# Substitutions in a nanobody modelled against a PqqD family protein

The target is a PqqD family protein from Erythrobacteraceae.

Target sequence: MSEVISSRTVPLPAKDVLSTEVSGAAVLMSMDSGKFIELNETGRDIWKLTDGSTSVSQIVDTLQEQYDVAHDHCLAEVVALYRKLHEEGLVEISS

Starting nanobody, numbered sequentially along the chain: QVQLQESGGGLVQPGGSLRLSCAASGTGLRIYGMGWYRQAPGKERELVASIERFIAPEYAESVEGRFTISRDNVKNTLYLQMNSLKPEDTAMYYCRDDGSGSWGQGTQVTVSS

Predicted starting complex, target first:
Amino acid sequence: MSEVISSRTVPLPAKDVLSTEVSGAAVLMSMDSGKFIELNETGRDIWKLTDGSTSVSQIVDTLQEQYDVAHDHCLAEVVALYRKLHEEGLVEISS
Amino acid sequence: QVQLQESGGGLVQPGGSLRLSCAASGTGLRIYGMGWYRQAPGKERELVASIERFIAPEYAESVEGRFTISRDNVKNTLYLQMNSLKPEDTAMYYCRDDGSGSWGQGTQVTVSS
Repeated sequence: MSEVISSRTVPLPAKDVLSTEVSGAAVLMSMDSGKFIELNETGRDIWKLTDGSTSVSQIVDTLQEQYDVAHDHCLAEVVALYRKLHEEGLVEISS
Repeated sequence: QVQLQESGGGLVQPGGSLRLSCAASGTGLRIYGMGWYRQAPGKERELVASIERFIAPEYAESVEGRFTISRDNVKNTLYLQMNSLKPEDTAMYYCRDDGSGSWGQGTQVTVSS
């Protein structure tokens, strides 16, 4: 069964993920797979909140404080990010 | 039900430029999480460029530096600016929405002298 990512999801960095910040962006790499993703500045801000104790809902609330964005749009884009990161082995998902 | 319509293809000489458009419509539409793909005769469809909200745009190695993906949120339209076109860029170009898995009908790009 595929995992469902929702506003209640609390994402956690996967074990052995390395991250580095370069020029306001971030690069994440899985030491297990060698795969990596380059996040833009806003994606880096989301990654800073990815700590195993902050829900998707709380991340969306934080982004809305910093950016003029509709809630449902922001939620959909954050969910899409975590689905991608999970597929690449960079985050663990628990409900 | 996301509906995608590509346009902007045509015949162009090597070194020329074209701008492809993908008009997107439908319920639950997102512009992000979309990409451009291409398929030359006898070849498999390949990713050309993709765009996400929080990830740097990704490009196929063969087009990096020459093509630029972008979007217009007001018009719900995805673009591919293609510069310095080469004969090997000749293909049918498709827009895809990753969320729904929907494809457009395609627009032909032909680069020949």

All structures and outcomes here come from computation, not from measurement.

## F54->K

Replacing F54 in the binder's CDR2 loop with lysine is predicted to diminish binding. Neither the starting design nor this mutant can be placed reliably on the target, so contacts cannot explain the difference. The starting design remains the current lead.

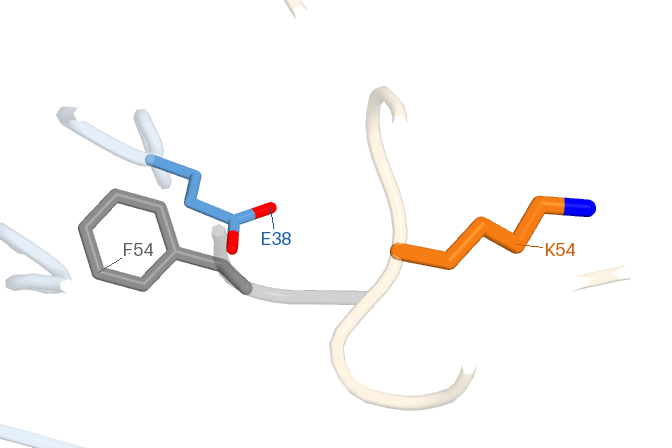
F54->K near target E38, with the old binder laid onto the new pose, the old side chain in gray, the new one in orange and the target in blue. Only one of the repeated predictions is pictured each time, with dashes for its possible hydrogen bonds; the text follows the consensus of the predictions, so the two can differ.

## F54->L

The F54->L mutant also ranks lower and is set aside. Leucine keeps the position hydrophobic while removing the ring, but the binding geometry is again too uncertain to interpret.

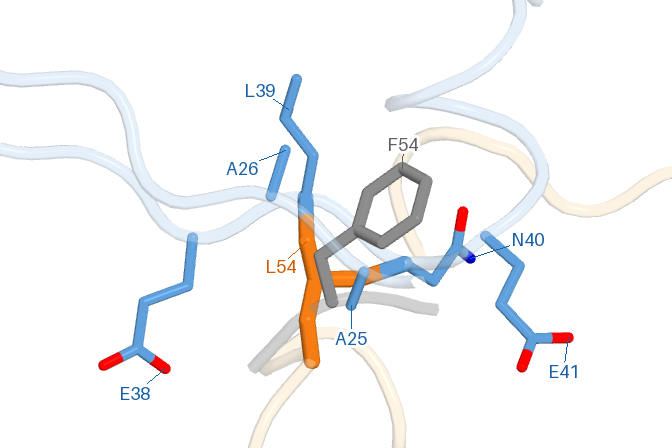
F54->L near target E38, L39, N40 and E41, with the old binder laid onto the new pose.

## Y32->L + G33->A + R53->S + F54->G

The combination Y32->L + G33->A + R53->S + F54->G is predicted to boost binding and becomes the current lead. The nanobody now has a defined position on the target. In CDR1, L32 rests against A76 and E77 of a target helix, while A33 makes no consistent contact. In CDR2, S53 hydrogen bonds to target E77, and the backbone of G54 hydrogen bonds to that of target N40.

Removing two bulky side chains plausibly lets CDR2 come close enough for the backbones to meet. Because all four substitutions arrive together, however, none can be given the credit alone.

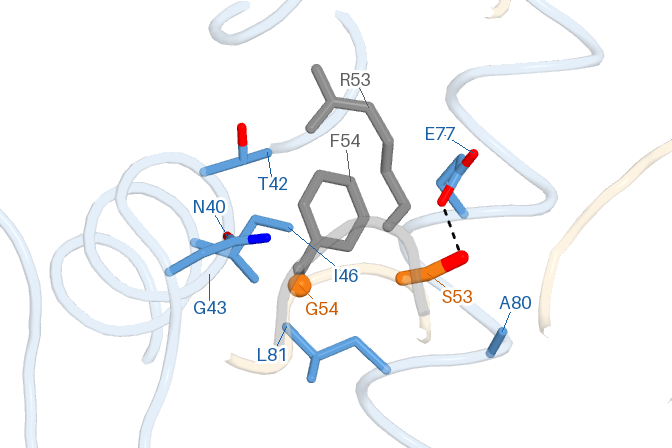
F54->G and R53->S, with target residues including N40, E77 and L81.

## S53->T

With S53->T, predicted binding is greatly reduced, and the current lead keeps its serine. S53 sits directly against target E77, whereas the mutant has no dependable placement. Threonine retains a hydroxyl but adds a methyl group on the beta carbon, so the result suggests that there is little spare room here.

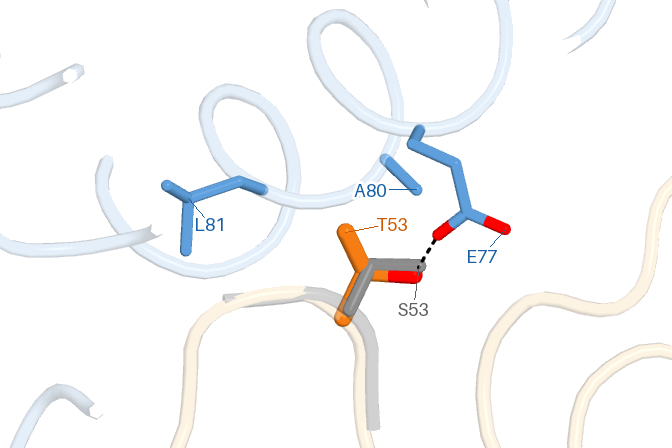
S53->T beside target E77, A80 and L81.

## E52->Y

The CDR2 substitution E52->Y leaves predicted binding essentially unchanged and is not carried forward. Binder E52 only grazes target N40 and K84. Tyrosine lies against target A80 and K84 and hydrogen bonds to the A80 backbone. Additional contacts in a model do not necessarily amount to a net gain.

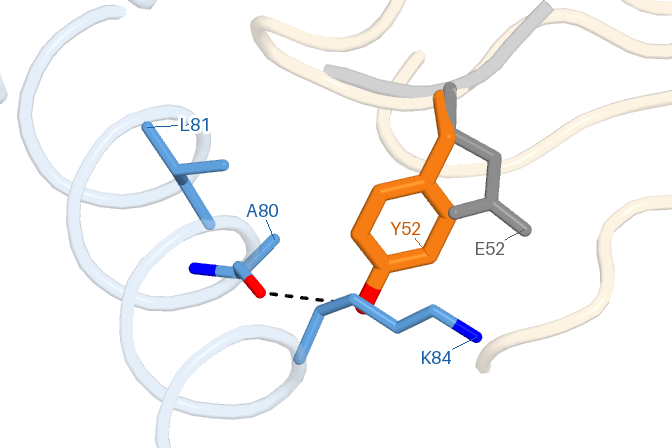
E52->Y beside target A80, L81 and K84.

## I55->H

The I55->H mutant is predicted to bind far worse and is discarded. In the current lead, this CDR2 isoleucine nestles against target I37 and L81. With histidine, the model finds no convincing arrangement of the two proteins. A flat, polar ring is probably a poor partner for these aliphatic side chains.

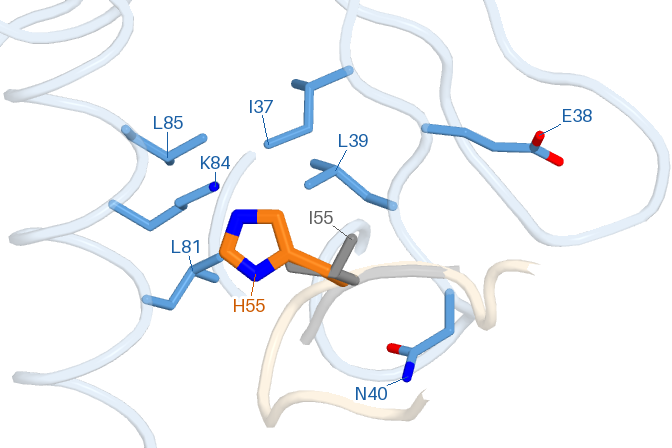
I55->H among target residues including I37, L81 and K84, with the mutant laid onto the earlier design's pose.

## R30->Y + E52->R + S53->D + A56->V

The predicted effect of R30->Y + E52->R + S53->D + A56->V is strongly negative, and the current lead stands. Before the change, binder R30 hydrogen bonds to the backbone of target D72, and binder A56 pairs backbone to backbone with E38 in a target strand. Afterward, no contacts can be assigned reliably.

Aspartate at binder position 53 would put a negative charge beside target E77, and valine might crowd the backbone pairing. Either is a reasonable suspect, but this mutant does not separate the four effects.

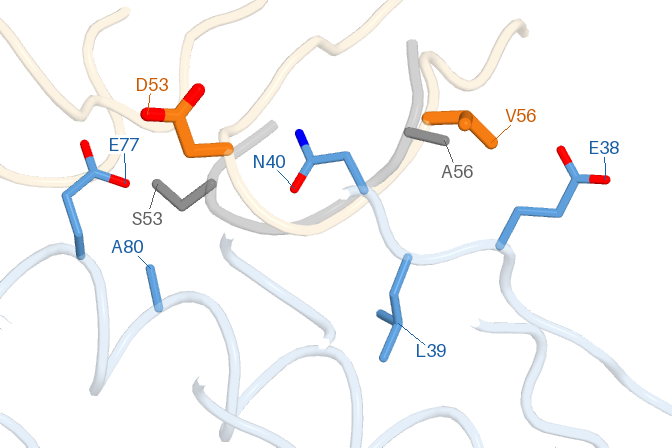
S53->D and A56->V, with target residues including E38, N40 and E77.

## E58->K

The CDR2 mutant E58->K ranks higher and becomes the current lead. Neither glutamate nor lysine touches the target consistently, so direct contacts do not explain the gain. The charge reversal may suit a target with an excess of acidic residues, although that is only an inference.

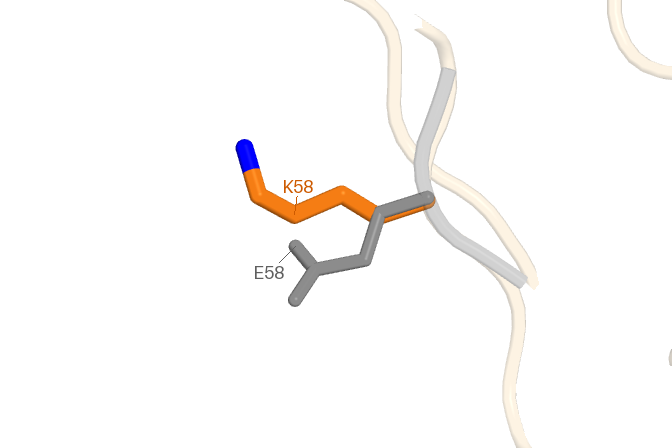
E58->K, with no target residue close enough to be drawn.

## R30->Y + L32->P + S53->L + G54->N

Together, R30->Y + L32->P + S53->L + G54->N are predicted to diminish binding sharply, and the set is dropped. The current lead meets target A76 and E77 through R30, L32 and S53, and target N40 through G54. The mutant has no well-defined binding mode. Proline could distort CDR1, and the larger residues at 53 and 54 could push CDR2 away, but their individual contributions are unknown.

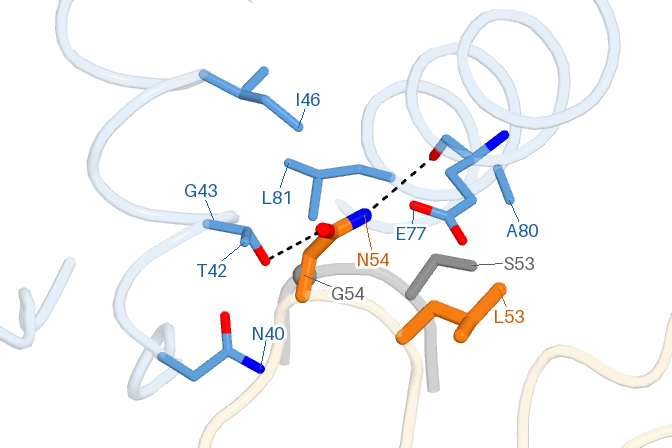
G54->N and S53->L, with target residues including N40, E77 and L81.

## R30->Y

On its own, R30->Y improves predicted binding and joins the current lead. The CDR1 arginine at this stage leans on target A76, whereas tyrosine lies against target D72 and H73. Its broad, rigid ring may cover this part of the helix better than a flexible arginine does.

The same substitution appears in two rejected combinations, which shows how a useful change can be hidden by its companions.

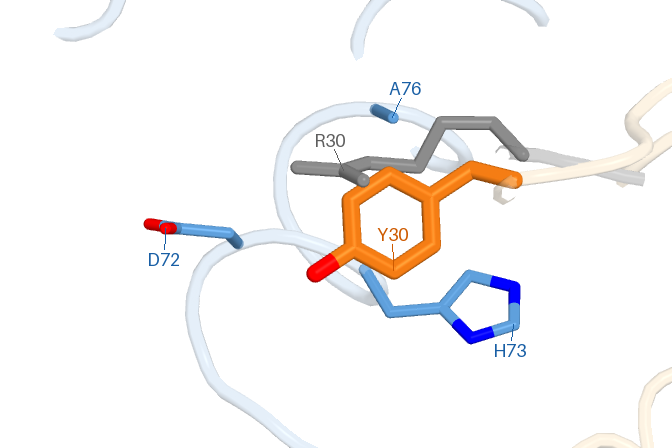
R30->Y beside target D72, H73 and A76.

## G54->W

The G54->W mutant ranks far lower, so glycine stays. Binder G54 makes a backbone hydrogen bond with target N40, and with tryptophan the placement of the whole nanobody becomes uncertain. Glycine allows both close approach and unusual backbone angles, and either property could be needed at this point in the loop.

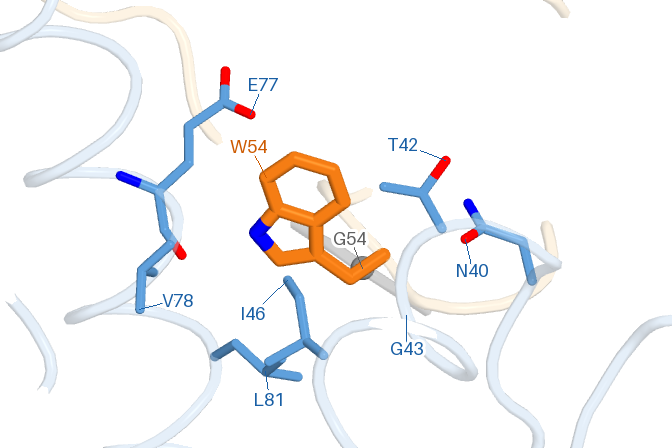
G54->W, with target residues including N40, T42, I46 and L81.

## S53->A

Predicted binding is about the same with S53->A, and the current lead retains serine. Alanine still sits against target E77 but loses the hydrogen bond. The comparison with threonine is informative: removing the hydroxyl is tolerated, while keeping it and adding a methyl group is not. Small size appears to matter more here than hydrogen bonding.

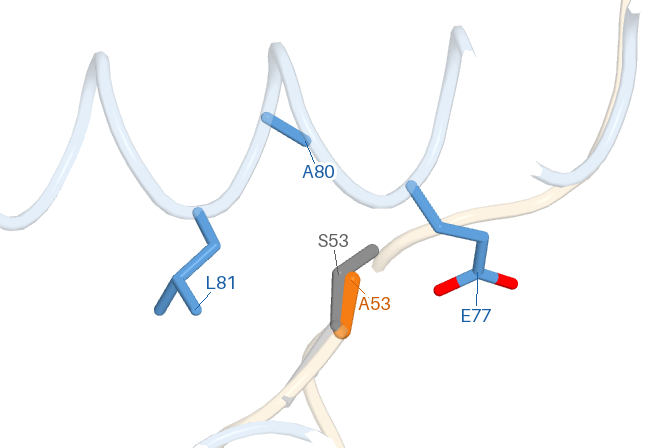
S53->A beside target E77, A80 and L81.

## I55->R

The substitution I55->R has a strongly negative predicted effect and is rejected. Binder I55 contacts target L81 and K84 in the current lead, while the arginine mutant cannot be positioned with confidence. Burying a charge is costly, especially near a lysine of the same sign. Together with the histidine result, this points to a need for a nonpolar side chain.

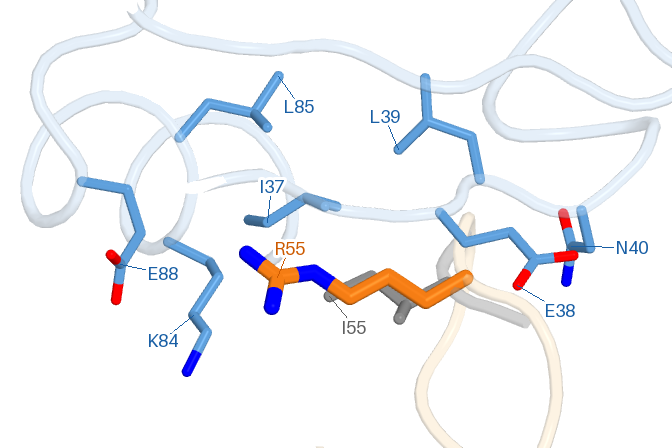
I55->R among target residues including I37, K84 and E88, with the mutant laid onto the earlier design's pose.

## S53->W

The S53->W mutant is predicted to bind much worse and is not kept. It still has a defined position, with tryptophan reaching target T42, I46, E77 and V78, but serine's hydrogen bond to E77 is gone. Since alanine loses that bond without penalty, the likelier cause is the difficulty of fitting a large ring into a tight site.

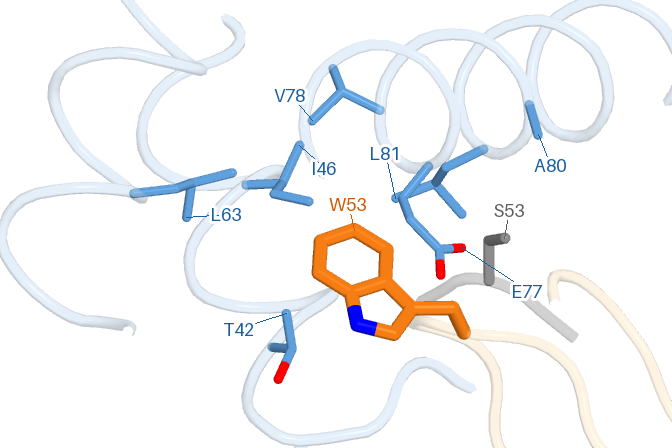
S53->W, with target residues including T42, I46, E77 and V78.

## G99->E

In CDR3, G99->E is predicted to boost binding, and this mutant becomes the current lead. Glycine has no consistent target contact, and glutamate only brushes target R83. Attraction between the opposite charges may contribute, but so marginal a contact does not fully explain the gain.

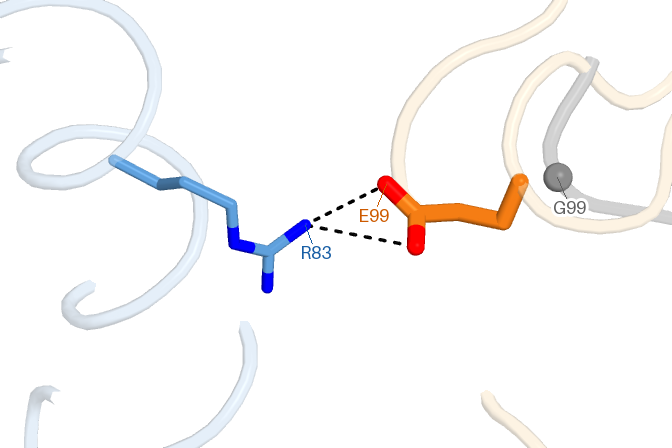
G99->E near target R83.

## Y30->L

Predicted binding is reduced by Y30->L, so tyrosine is retained. Binder Y30 covers target D72, H73 and A76, whereas leucine makes only glancing contact with the latter two. Elsewhere, binder N73 gains a hydrogen bond to target E77, but binder E52 loses the salt bridge it forms with target K84 in the current lead. Both the smaller contact surface and this wider rearrangement may contribute.

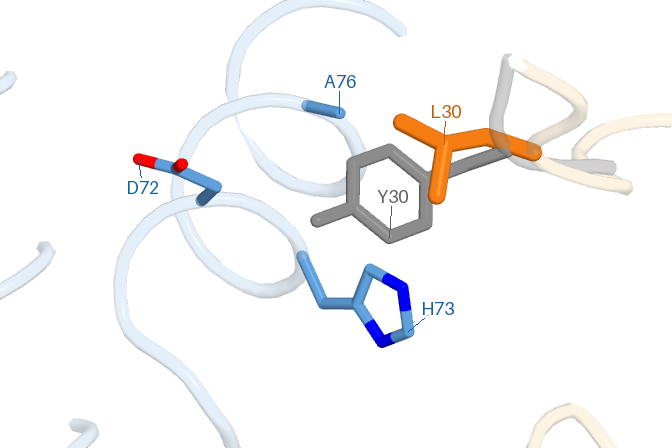
Y30->L beside target D72, H73 and A76.

## L32->Y

Restoring the starting residue with L32->Y gives a mutant that ranks lower, and leucine stays. Binder L32 fits against target A76, E77 and A80. Tyrosine keeps A76 and A80 but loses E77, and the salt bridge from binder E52 to target K84 again disappears. The longer aromatic side chain may alter how the nanobody sits on the helix.

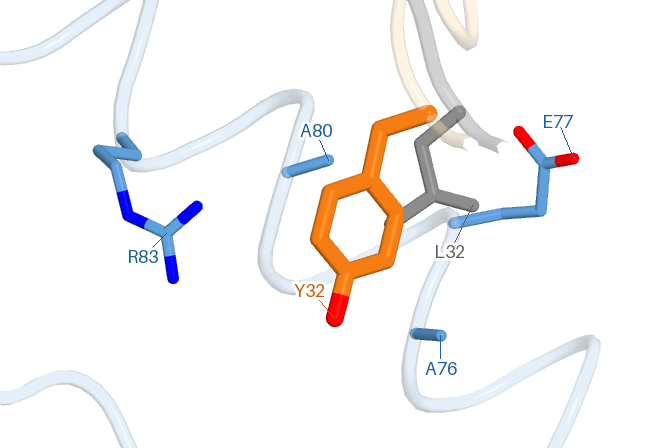
L32->Y beside target A76, E77, A80 and R83.

## Y30->G + L32->I + S53->I + E99->I

The mutant Y30->G + L32->I + S53->I + E99->I is predicted to bind far worse and is discarded. In the current lead, Y30, L32 and S53 line the target helix from D72 to A80, and E99 lies near target R83. The mutant has no reliable placement. Losing the ring at 30 and adding a branched residue at 53 both echo earlier losses, although neither is isolated here.

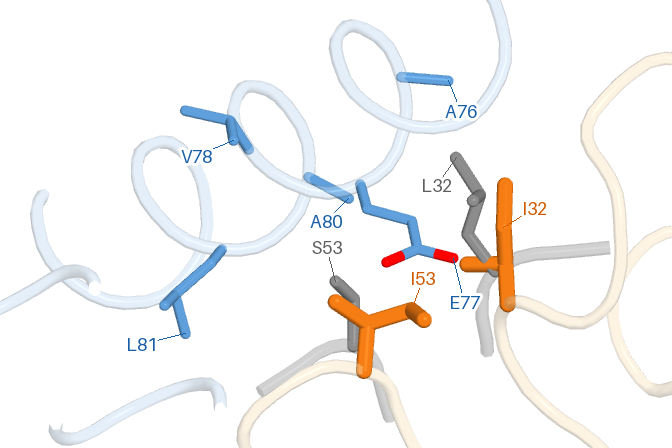
S53->I and L32->I, with target residues including A76, E77 and A80.

## The final design and what the predictions favor

The best design overall carries R30->Y + Y32->L + G33->A + R53->S + F54->G + E58->K + G99->E. It is predicted to bind far better than the starting nanobody, and its interface is modelled with moderate confidence.

Final sequence: QVQLQESGGGLVQPGGSLRLSCAASGTGLYILAMGWYRQAPGKERELVASIESGIAPKYAESVEGRFTISRDNVKNTLYLQMNSLKPEDTAMYYCRDDESGSWGQGTQVTVSS

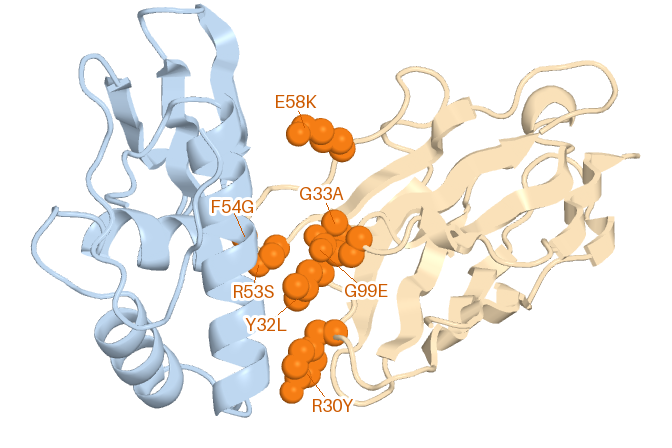
The whole final complex, with the target in pale blue, the binder in pale orange and the side chains that differ from the start as orange spheres.

The predictions favor a binder that covers the target helix with CDR1 and brings CDR2 close to the neighboring strand and loop. In CDR1, they prefer an aromatic Y30 against target D72, H73 and A76, and an aliphatic L32 against target A76, E77 and A80. In CDR2, they prefer serine or alanine at 53 beside target E77, glycine at 54, and a hydrophobic I55 against target I37, L81 and K84. Binder G54 and A56 supply backbone hydrogen bonds to target N40 and E38, respectively.

Around this core, binder E52 forms a salt bridge with target K84, although tyrosine does about as well in an earlier design. In the binder's framework, R71 forms a salt bridge with target E77 and N73 contacts target H73, but neither is tested by substitution. Binder K58 and E99 are favored despite little or no direct contact.

The changes to avoid, according to these predictions, are branching or bulk at binder position 53, a large side chain at 54, and a polar or charged residue at 55.